# Reshaping a nanobody against a DUF2750 protein

The target was a DUF2750 domain-containing protein from the bacterium Plesiomonas shigelloides. Its binding site combined an acidic helical stretch with hydrophobic side chains on neighbouring strands.

Target sequence: MSQLGNDLQANLALFAAETQQTGVVWGLCQDEVDWLSMESTQFEDGEVMPFWSNEADARVHCDEEWADFVPTPIPLNLFMNEWLLTLTEDGVLLGLNWNTDLEGDELEPEAVAKLFI

Starting nanobody: QVQLVESGGGLVQAGDSLRLACAASGIDLFYSDMGWFRQAPGKEREYIARILSVGSRTYYADSVKGRYTISRDNAKNTAYLQMNSLKPEDTANYYCAAIDWLDPDYDPDEFAYWGQGTQVTVSS

Structure prediction before any mutation:
């Protein structure tokens, strides 16, 4: 059951709150090596990688074309210290707590870091 | 108990290639940064390569850039260093090292776990 609805700003605020409480970010990974990313809808030739603050909210997407992906935990300290840096350097955007219809903003890593201030 | 065991060293000629492996136990490479260092006799240890937990970001020292490639196989819990176009000045003891992001006492700026080393000797 997903707790993410159509209030995209509430979903984004929940990302910061839940990850600070649990210390964990959830991405989608297949074969323990390939993290899901997709083409940006905001920028030509851009790439975006989605993340969720709750395992169940990530798992709702693990069907059909994404059936081989598994919700995979990332410690929040690793997310903040290596993932955001790496995604910045690679020019990859983040989607945080996209709802069941995959609706949500595409954020630069710097904007994501500011959610935790 | 974390253990890192290097292998693949040996005696080769200048221009040859060699592949080092670092087999890990007690640590999950999926959540680890892996690095390679080398130390020639009478010299300080040199940080030569690093691969981040994310898996897409690597670092190489200028002395090896373009000739060495760090990689890993998480299914085998093993990191690798492919060394091409070897030169006599690459002769050194090679060490793998790790930062474990699951370790509650981790330090993101300091490798906490080290292997015993494997010798690479490049003859002219």
């Amino acid at each position: 059951m997903s707790q993410l609805g159509n209030d995209l700003q509430a979903n984004l605020a929940l990302f910061a709150a839940e990850t600070q409480q649990t210390g964990v970010v959830w991405g989608l990974c297949q074969d323990e090596v390939d993290w899901l990313s997709m083409e940006s809808t905001q920028f030509e030739d851009g790439e975006v990688m989605p993340f969720w603050s709750n395992e169940a909210d990530a798992r709702v997407h693990c069907d059909e074309e994404w059936a081989d992906f598994v919700p995979t935990p990332i410690p929040l300290n690793l997310f903040m210290n290596e993932w955001l840096l790496t995604l910045t350097e690679d020019g990859v955007l983040l989607g945080l707590n996209w709802n069941t219809d995959l609706e949500g903003d595409e954020l630069e890593p710097e904007a994501v870091a500011k959610l935790f201030i | 108990q974390v253990q890192l065991v290097e292998s693949g060293g040996g005696l080769v000629q200048a221009g040859d290639s060699l592949r080092l492996a670092c087999a890990a136990s007690g640590i999950d490479l999926f959540y680890s940064d892996m690095g390679w260092f080398r130390q020639a006799p009478g010299k300080e240890r040199e940080y030569i390569a690093r691969i981040l937990s994310v898996g897409s970001r690597t670092y190489y020292a200028d002395s090896v850039k373009g000739r060495y490639t760090i990689s890993r196989d998480n299914a085998k819990n093993t990191a690798y260093l492919q060394m091409n176009s070897l030169k006599p000045e690459d002769t050194a003891n090679y060490y793998c090292a790790a930062i474990d992001w699951l370790d509650p006492d981790y330090d993101p700026d300091e490798f906490a776990y080290w292997g015993q080393g494997t010798q690479v000797t490049v003859s002219s």

Residues are numbered sequentially along each chain, not by an antibody scheme. The helical part of the site ran from N77 to D90 and included E82, W83 and T86, while the strands contributed W35, M49 and T72 through P75. The nanobody's CDR1 loop lay against the strands, CDR2 followed the helical stretch, and W101 of CDR3 rested among target N77, L78, N81 and E82.

Every structure and outcome here came from a prediction model, with no binding measured. Each step changed the working design, the best one found up to that point, and was judged against it.

## 1. V54S

V54S, in CDR2, was predicted to weaken binding and was not kept. Valine had sat against target E82, W83 and T86. Serine stayed in touch with E82 and W83 and formed hydrogen bonds to E82 and T86. In this setting, those bonds may not have repaid the loss of valine's nonpolar surface.

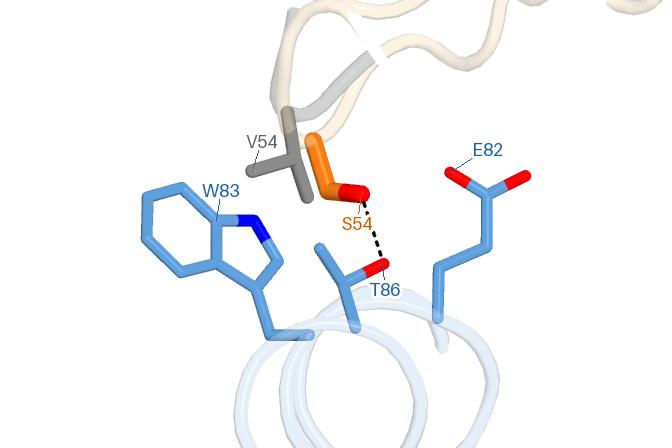
V54S beside target E82, W83 and T86, with the old side chain in gray, the new one in orange and target residues in blue. The close-ups each come from a single predicted structure, whose polar contacts are dashed; some don't hold up in repeat predictions, and the text doesn't count them.

## 2. P108Y

The CDR3 change P108Y gave a predicted gain and entered the working design. Neither proline nor tyrosine held a steady contact with the target. Nearby, binder L102 settled against target P75, while binder Y106 stopped leaning on target N77. Replacing a rigid proline may have let the loop rearrange, an indirect effect at most.

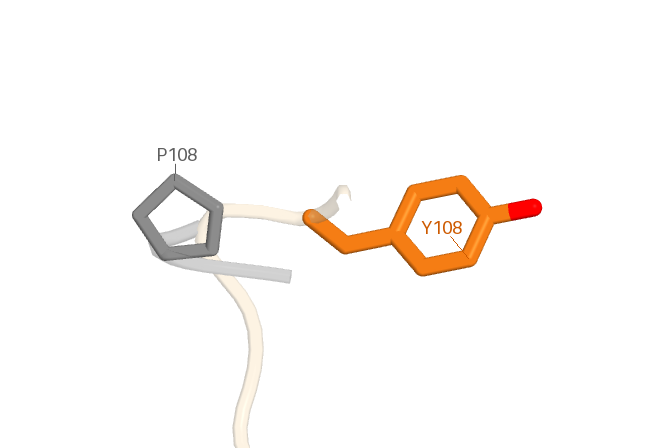
P108Y, with the old binder laid onto the new pose and no target residue close enough to draw.

## 3. F30M, G55L and R57K

With F30M in CDR1 and G55L and R57K in CDR2, the nanobody was more likely to bind, by the model, and all three were carried forward. Leucine reached target W35 and W83, where glycine had offered no lasting contact. Methionine touched target E32 in place of W35 and T72. Lysine kept arginine's salt bridge to target D90, lost the one to E89 and lay against T86. Leucine's cover of the tryptophans is a plausible source of the gain, though the step did not isolate it.

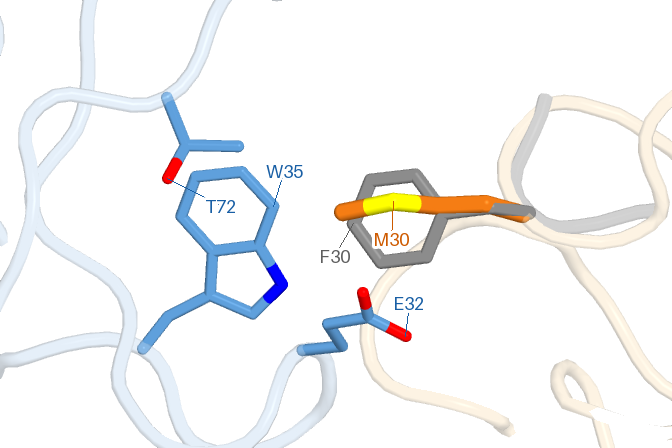
F30M with target E32, W35 and T72.

## 4. L29F, M30F and V54S

L29F and M30F in CDR1, together with V54S, were expected to enhance affinity, and this became the working design. Position 29 stayed off the target. The restored F30 met target W35 and T72 as well as E32. S54 gave up valine's contact with target L78 but hydrogen-bonded to E82 and T86. Meanwhile, binder Y31 reached target L78, and binder L55 extended to target M49 and T86.

V54S alone had been a predicted loss in step 1. Perhaps serine fitted better once L55 supplied hydrophobic bulk next door, or perhaps the other changes outweighed its cost.

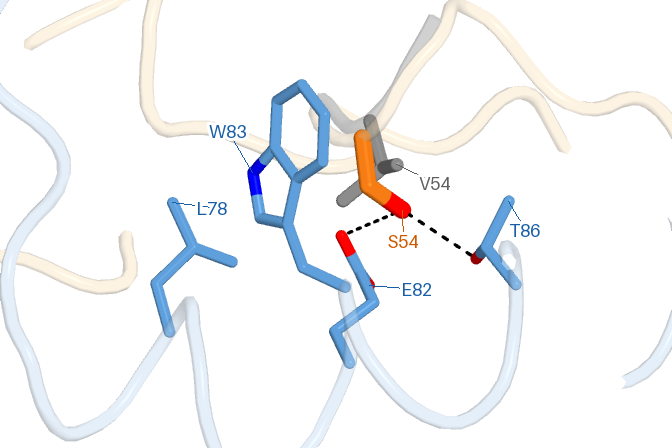
V54S with target L78, E82, W83 and T86.

## 5. L52A, L55K and L102P

Combining L52A and L55K in CDR2 with L102P in CDR3 produced a large predicted loss, and the set was dropped. The model could not place this variant reliably. Previously, L52 had touched target E82, L55 had covered the target patch around W35 and W83, and L102 had met target P75. Stripping away so much hydrophobic contact probably hurt, but no single change could be blamed.

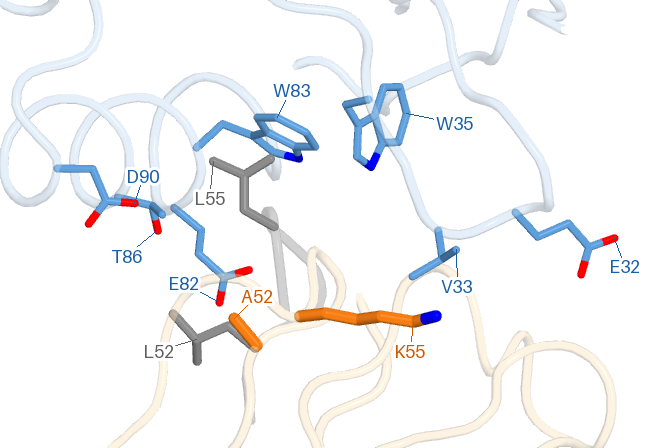
L55K and L52A, with the variant laid onto the earlier design's pose, near target residues including W35, E82, W83 and T86.

## 6. Y108P

The reversal Y108P left predicted binding about the same, so the working design kept tyrosine. Y108 had been hydrogen-bonding to target N77 since step 3. Proline lost that bond, but binder Y106 took over, bonding to N77 and resting against it. CDR3 apparently had alternative ways to engage N77, and tyrosine's earlier advantage seemed to depend on its surroundings.

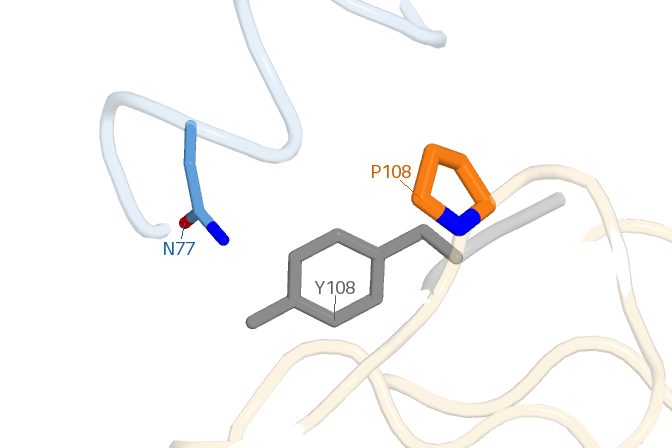
Y108P with target N77.

## 7. Y59A

Y59A, in CDR2, was expected to reduce affinity and was set aside. Tyrosine had lain against target E89 and hydrogen-bonded to it, whereas alanine made no steady contact. The bond from binder Y108 to target N77 also disappeared. A long side chain tipped with a hydrogen-bond donor likely suited this acidic end of the site.

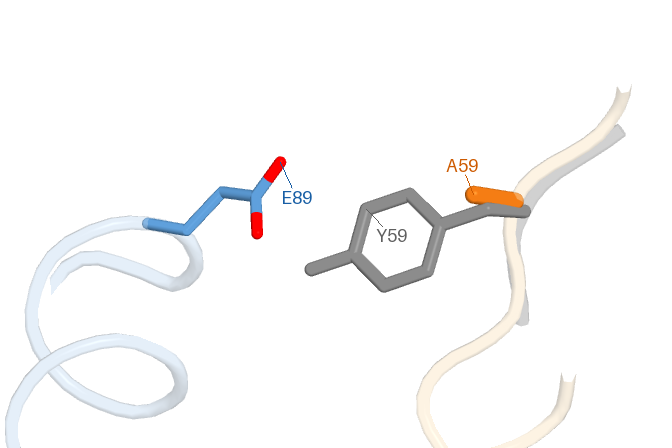
Y59A with target E89.

## 8. L55N

By the model, L55N made the nanobody less likely to bind, and leucine stayed. Of leucine's contacts with target W35, M49, W83 and T86, asparagine retained only W83. Hydrogen bonds from binder S54 to target T86 and from binder Y108 to target N77 went too. Asparagine is close to leucine in size, so its polar amide was probably the mismatch on this largely nonpolar patch.

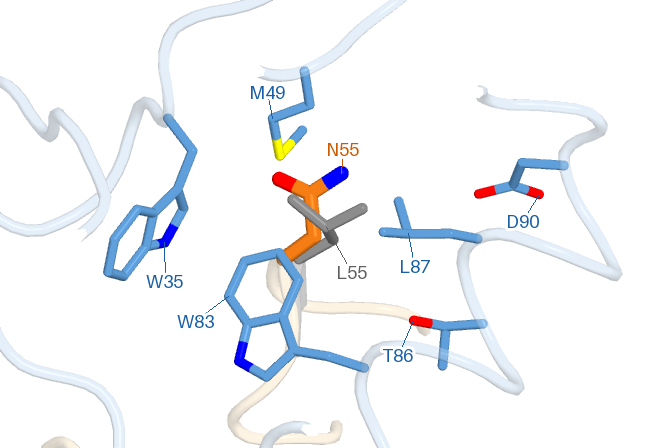
L55N with target W35, M49, W83, T86, L87 and D90.

## 9. S53N

The CDR2 change S53N made no clear difference to predicted affinity and was not adopted. Asparagine kept serine's contact with target L78 and added a backbone hydrogen bond with E82 and a hydrogen bond to W83. Binder S54 gained packing against target T86, while binder Y31 lost touch with target L78. New hydrogen bonds replace bonds to water, which may be why they brought no net benefit.

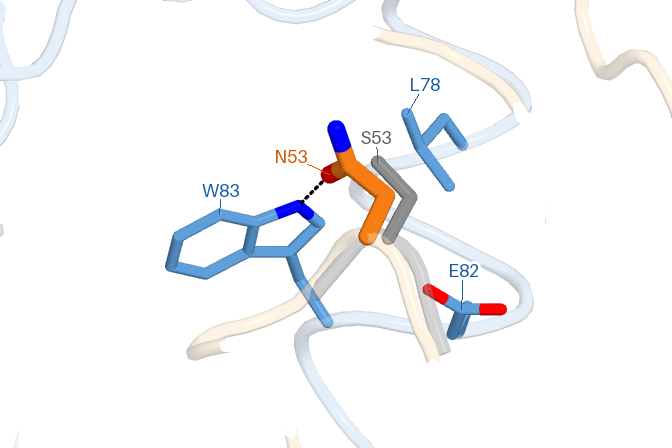
S53N with target L78, E82 and W83.

## 10. L102F

A predicted loss followed L102F in CDR3, so the working design was unchanged. Both leucine and phenylalanine sat against target P75, and the contacts did not explain the difference.

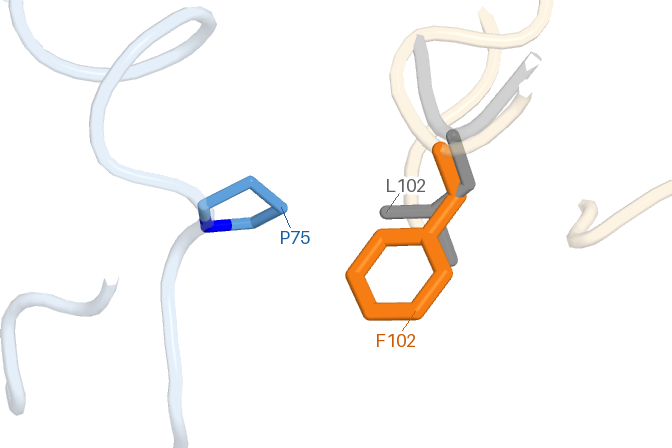
L102F with target P75.

## 11. L55F

L55F was predicted to weaken binding and was discarded. Phenylalanine preserved leucine's contacts with target W35, M49, W83 and T86 and even reached L87, but binder S53 came away from target L78. The larger ring may have nudged CDR2 out of position. Taken with step 8, this suggested that the patch favored leucine's shape as well as its hydrophobicity.

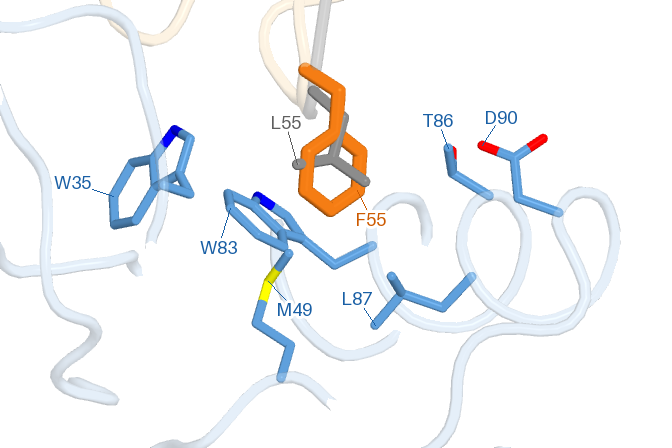
L55F with target W35, M49, W83, T86, L87 and D90.

## 12. F30D

F30D, in CDR1, was expected to reduce affinity sharply, and phenylalanine remained. The ring had rested against target E32, W35 and T72, while aspartate found no stable partner. Binder Y31 lost its packing with target P73 and L78, and binder S53 left target L78, although it gained a hydrogen bond to E82. Removing the ring and introducing negative charge near target E32 probably both unsettled this edge.

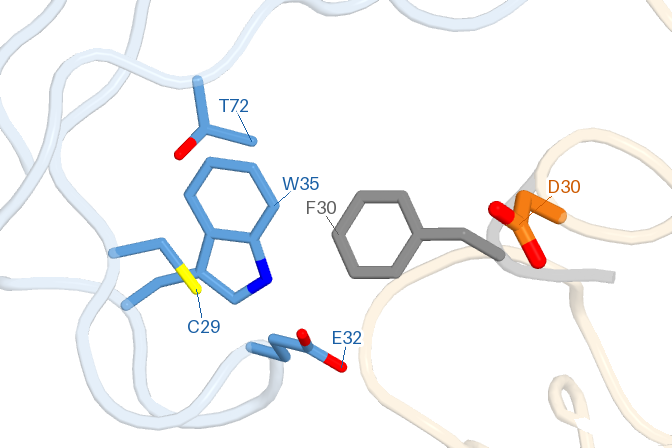
F30D with target C29, E32, W35 and T72.

## 13. S54F, K57T and Y59N

The CDR2 changes S54F, K57T and Y59N left the nanobody far less likely to bind, by the model, and none was kept. F54 spread over target W35, M49, W83, T86 and L87, while binder L55 lost W35 and M49, as though the neighbours competed for one patch. T57 still touched target T86 but lacked the salt bridge to D90, and N59 did not hold target E89. Step 7 suggested that losing Y59 contributed, though the shares here were unknown.

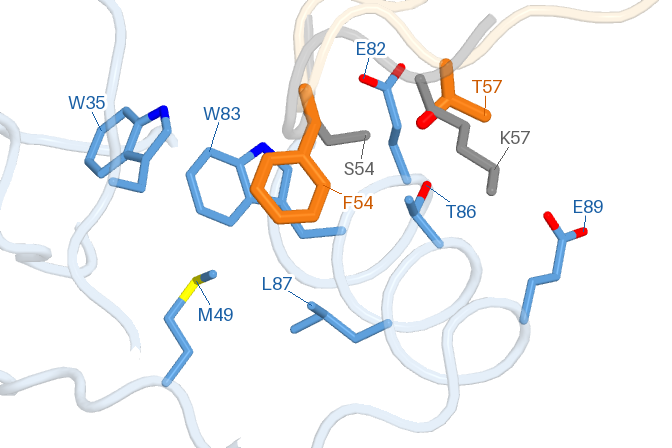
S54F and K57T with target W35, M49, E82, W83, T86, L87 and E89.

## 14. F30M, L52I and W101Y

F30M, L52I and W101Y, one in each CDR, were together predicted to weaken binding greatly and were rejected. No trustworthy arrangement of the complex emerged. In the working design, F30 had met the target's strands, L52 had touched target E82, and W101 had spanned target N77, L78, N81 and E82, with hydrogen bonds to N77 and E82. Since M30 had been tolerated in step 3, the other changes were the likelier causes, but neither was tested alone.

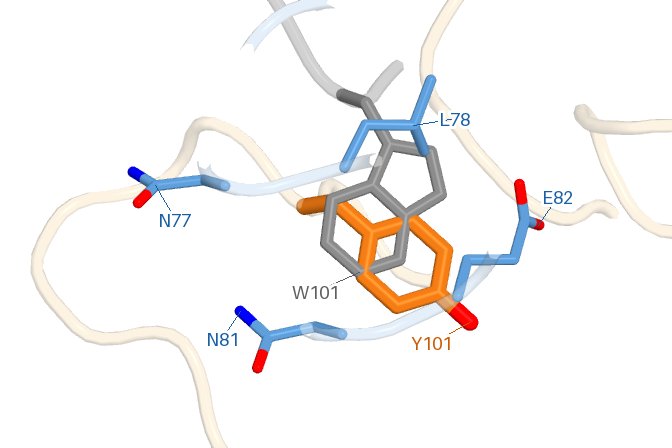
W101Y with target N77, L78, N81 and E82.

## 15. D33E, S53T and L102F

D33E in CDR1, joined by S53T and L102F, brought a large predicted loss and went no further. Binder E33, like the aspartate before it, put negative charge near target E82. T53 lost contact with target L78, and F102 stayed on target P75. Binder S54 exchanged its hydrogen bonds to target E82 for bonds to W35 and W83, and binder F30 left target T72. The loss exceeded that of L102F alone, so the longer acid, the branched threonine or both probably added to it.

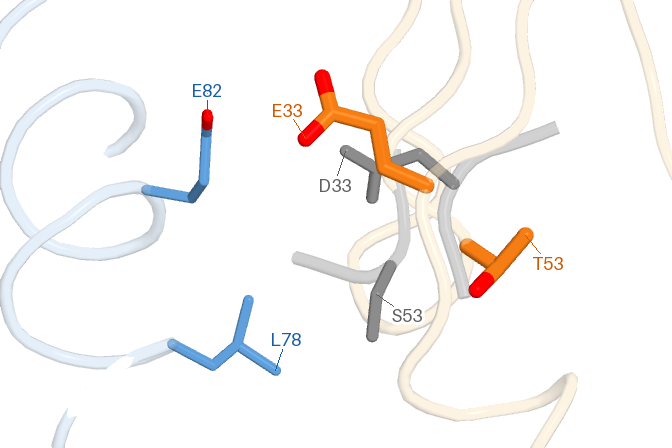
D33E and S53T with target L78 and E82.

## 16. F30Y, L102F and Y108H

Together, F30Y, L102F and Y108H were expected to reduce affinity, and the working design stood. Y30 touched target E32 and hydrogen-bonded to its backbone but no longer met W35 or T72. F102 remained against target P75, and H108 only grazed target N77, where tyrosine had made a hydrogen bond. Binder L55 also lost target M49. Because L102F was unfavorable by itself, the cost of the other changes was uncertain.

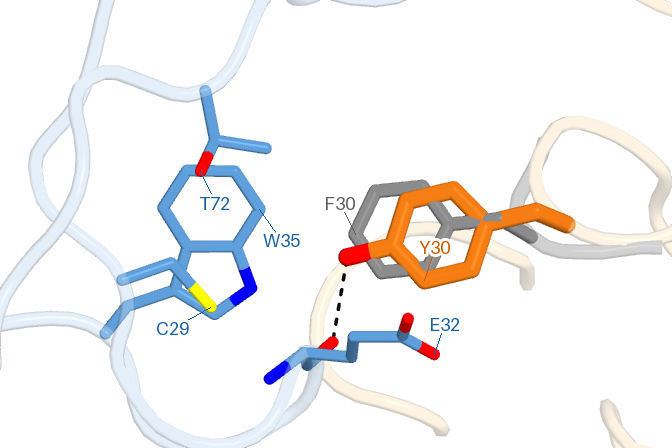
F30Y with target C29, E32, W35 and T72.

## 17. Y31V, W101I and Y108Q

The model made binding much less likely with Y31V in CDR1 and W101I and Y108Q in CDR3, so these were left behind. V31 kept target L78 but lost P73 and P75, including the hydrogen bond to P73's backbone. I101 touched only target L78 and E82, without tryptophan's hydrogen bonds, and Q108 did not hold target N77. Binder F30 lost contacts, L102 shifted, and the binder's framework residue D73 came near the like-charged target E32. The smaller side chains seemingly could not replace rings that supplied both surface and hydrogen bonds.

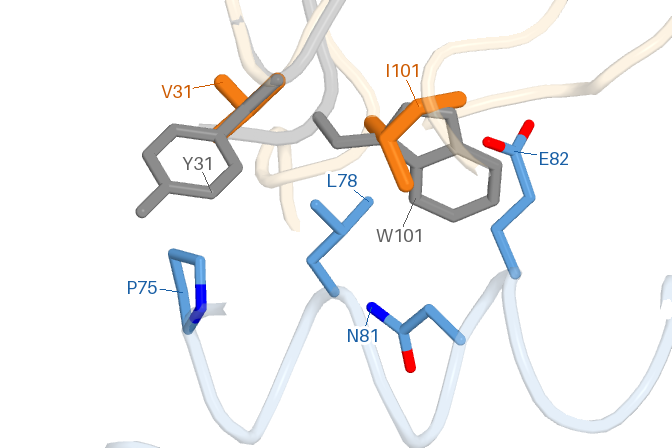
W101I and Y31V, with the old binder laid onto the new pose, beside target P75, L78, N81 and E82.

## 18. F30Q, L52Q and W101K

F30Q, L52Q and W101K were predicted to weaken binding severely and were not retained. The variant's placement was too uncertain for contacts to be read. Flexible polar side chains had replaced the ring beside target W35 and the leucine and tryptophan beside target E82. Lysine could in principle pair with E82, but any such attraction apparently failed to make up for the lost nonpolar surface.

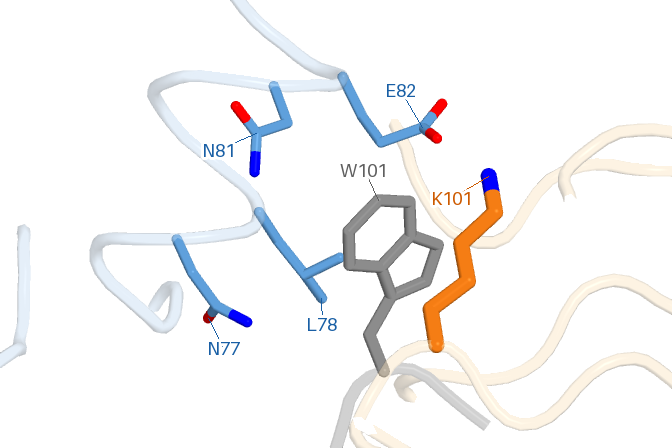
W101K with target N77, L78, N81 and E82.

## The resulting design

The best design overall came from step 4. It differed from the start by L29F, V54S, G55L, R57K and P108Y. By the model, it was far more likely to bind than the starting nanobody, and its interface was predicted with confidence.

Final sequence: QVQLVESGGGLVQAGDSLRLACAASGIDFFYSDMGWFRQAPGKEREYIARILSSLSKTYYADSVKGRYTISRDNAKNTAYLQMNSLKPEDTANYYCAAIDWLDPDYDYDEFAYWGQGTQVTVSS

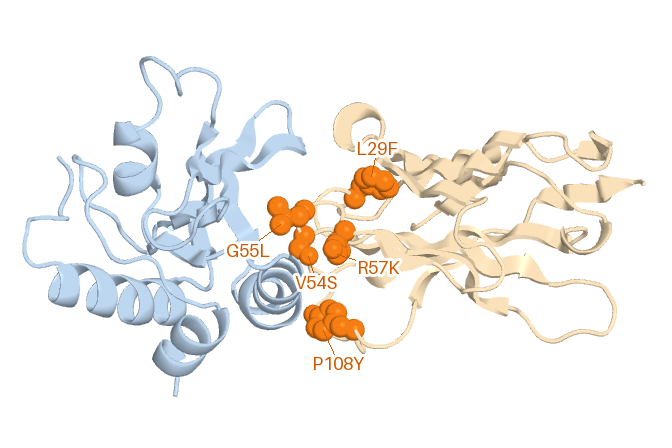
The whole final complex, with the target in pale blue, the binder in pale orange and side chains that differ from the start as orange spheres.

## What this target wants from a binder

The predictions favored well-fitted hydrophobic side chains: leucine at binder position 55 over target W35, M49 and W83, phenylalanine at 30 against target E32, W35 and T72, and leucine at 102 on target P75. Single changes supported each. Binder W101 along target N77 to E82, Y31 by target P73 and P75, and L52 by target E82 also appeared to carry the interface, though they were only changed in groups.

Around that core, the model favored polar partners for the target's acids: tyrosine at binder position 59 for E89, a positive side chain at 57 for D90 and, in the design containing L55, a small serine at 54 for E82. There was some latitude at binder positions 53 and 108, which accepted asparagine and proline respectively.

The predictions argued against an acid at binder position 30, a polar residue at 55, phenylalanine at 55 or 102, trimming Y59, and combinations that replaced W101 or put a bulky residue at 54 beside L55. Extra contacts alone did not reliably improve predicted binding, so each side chain is best judged alongside what its neighbours gain or lose.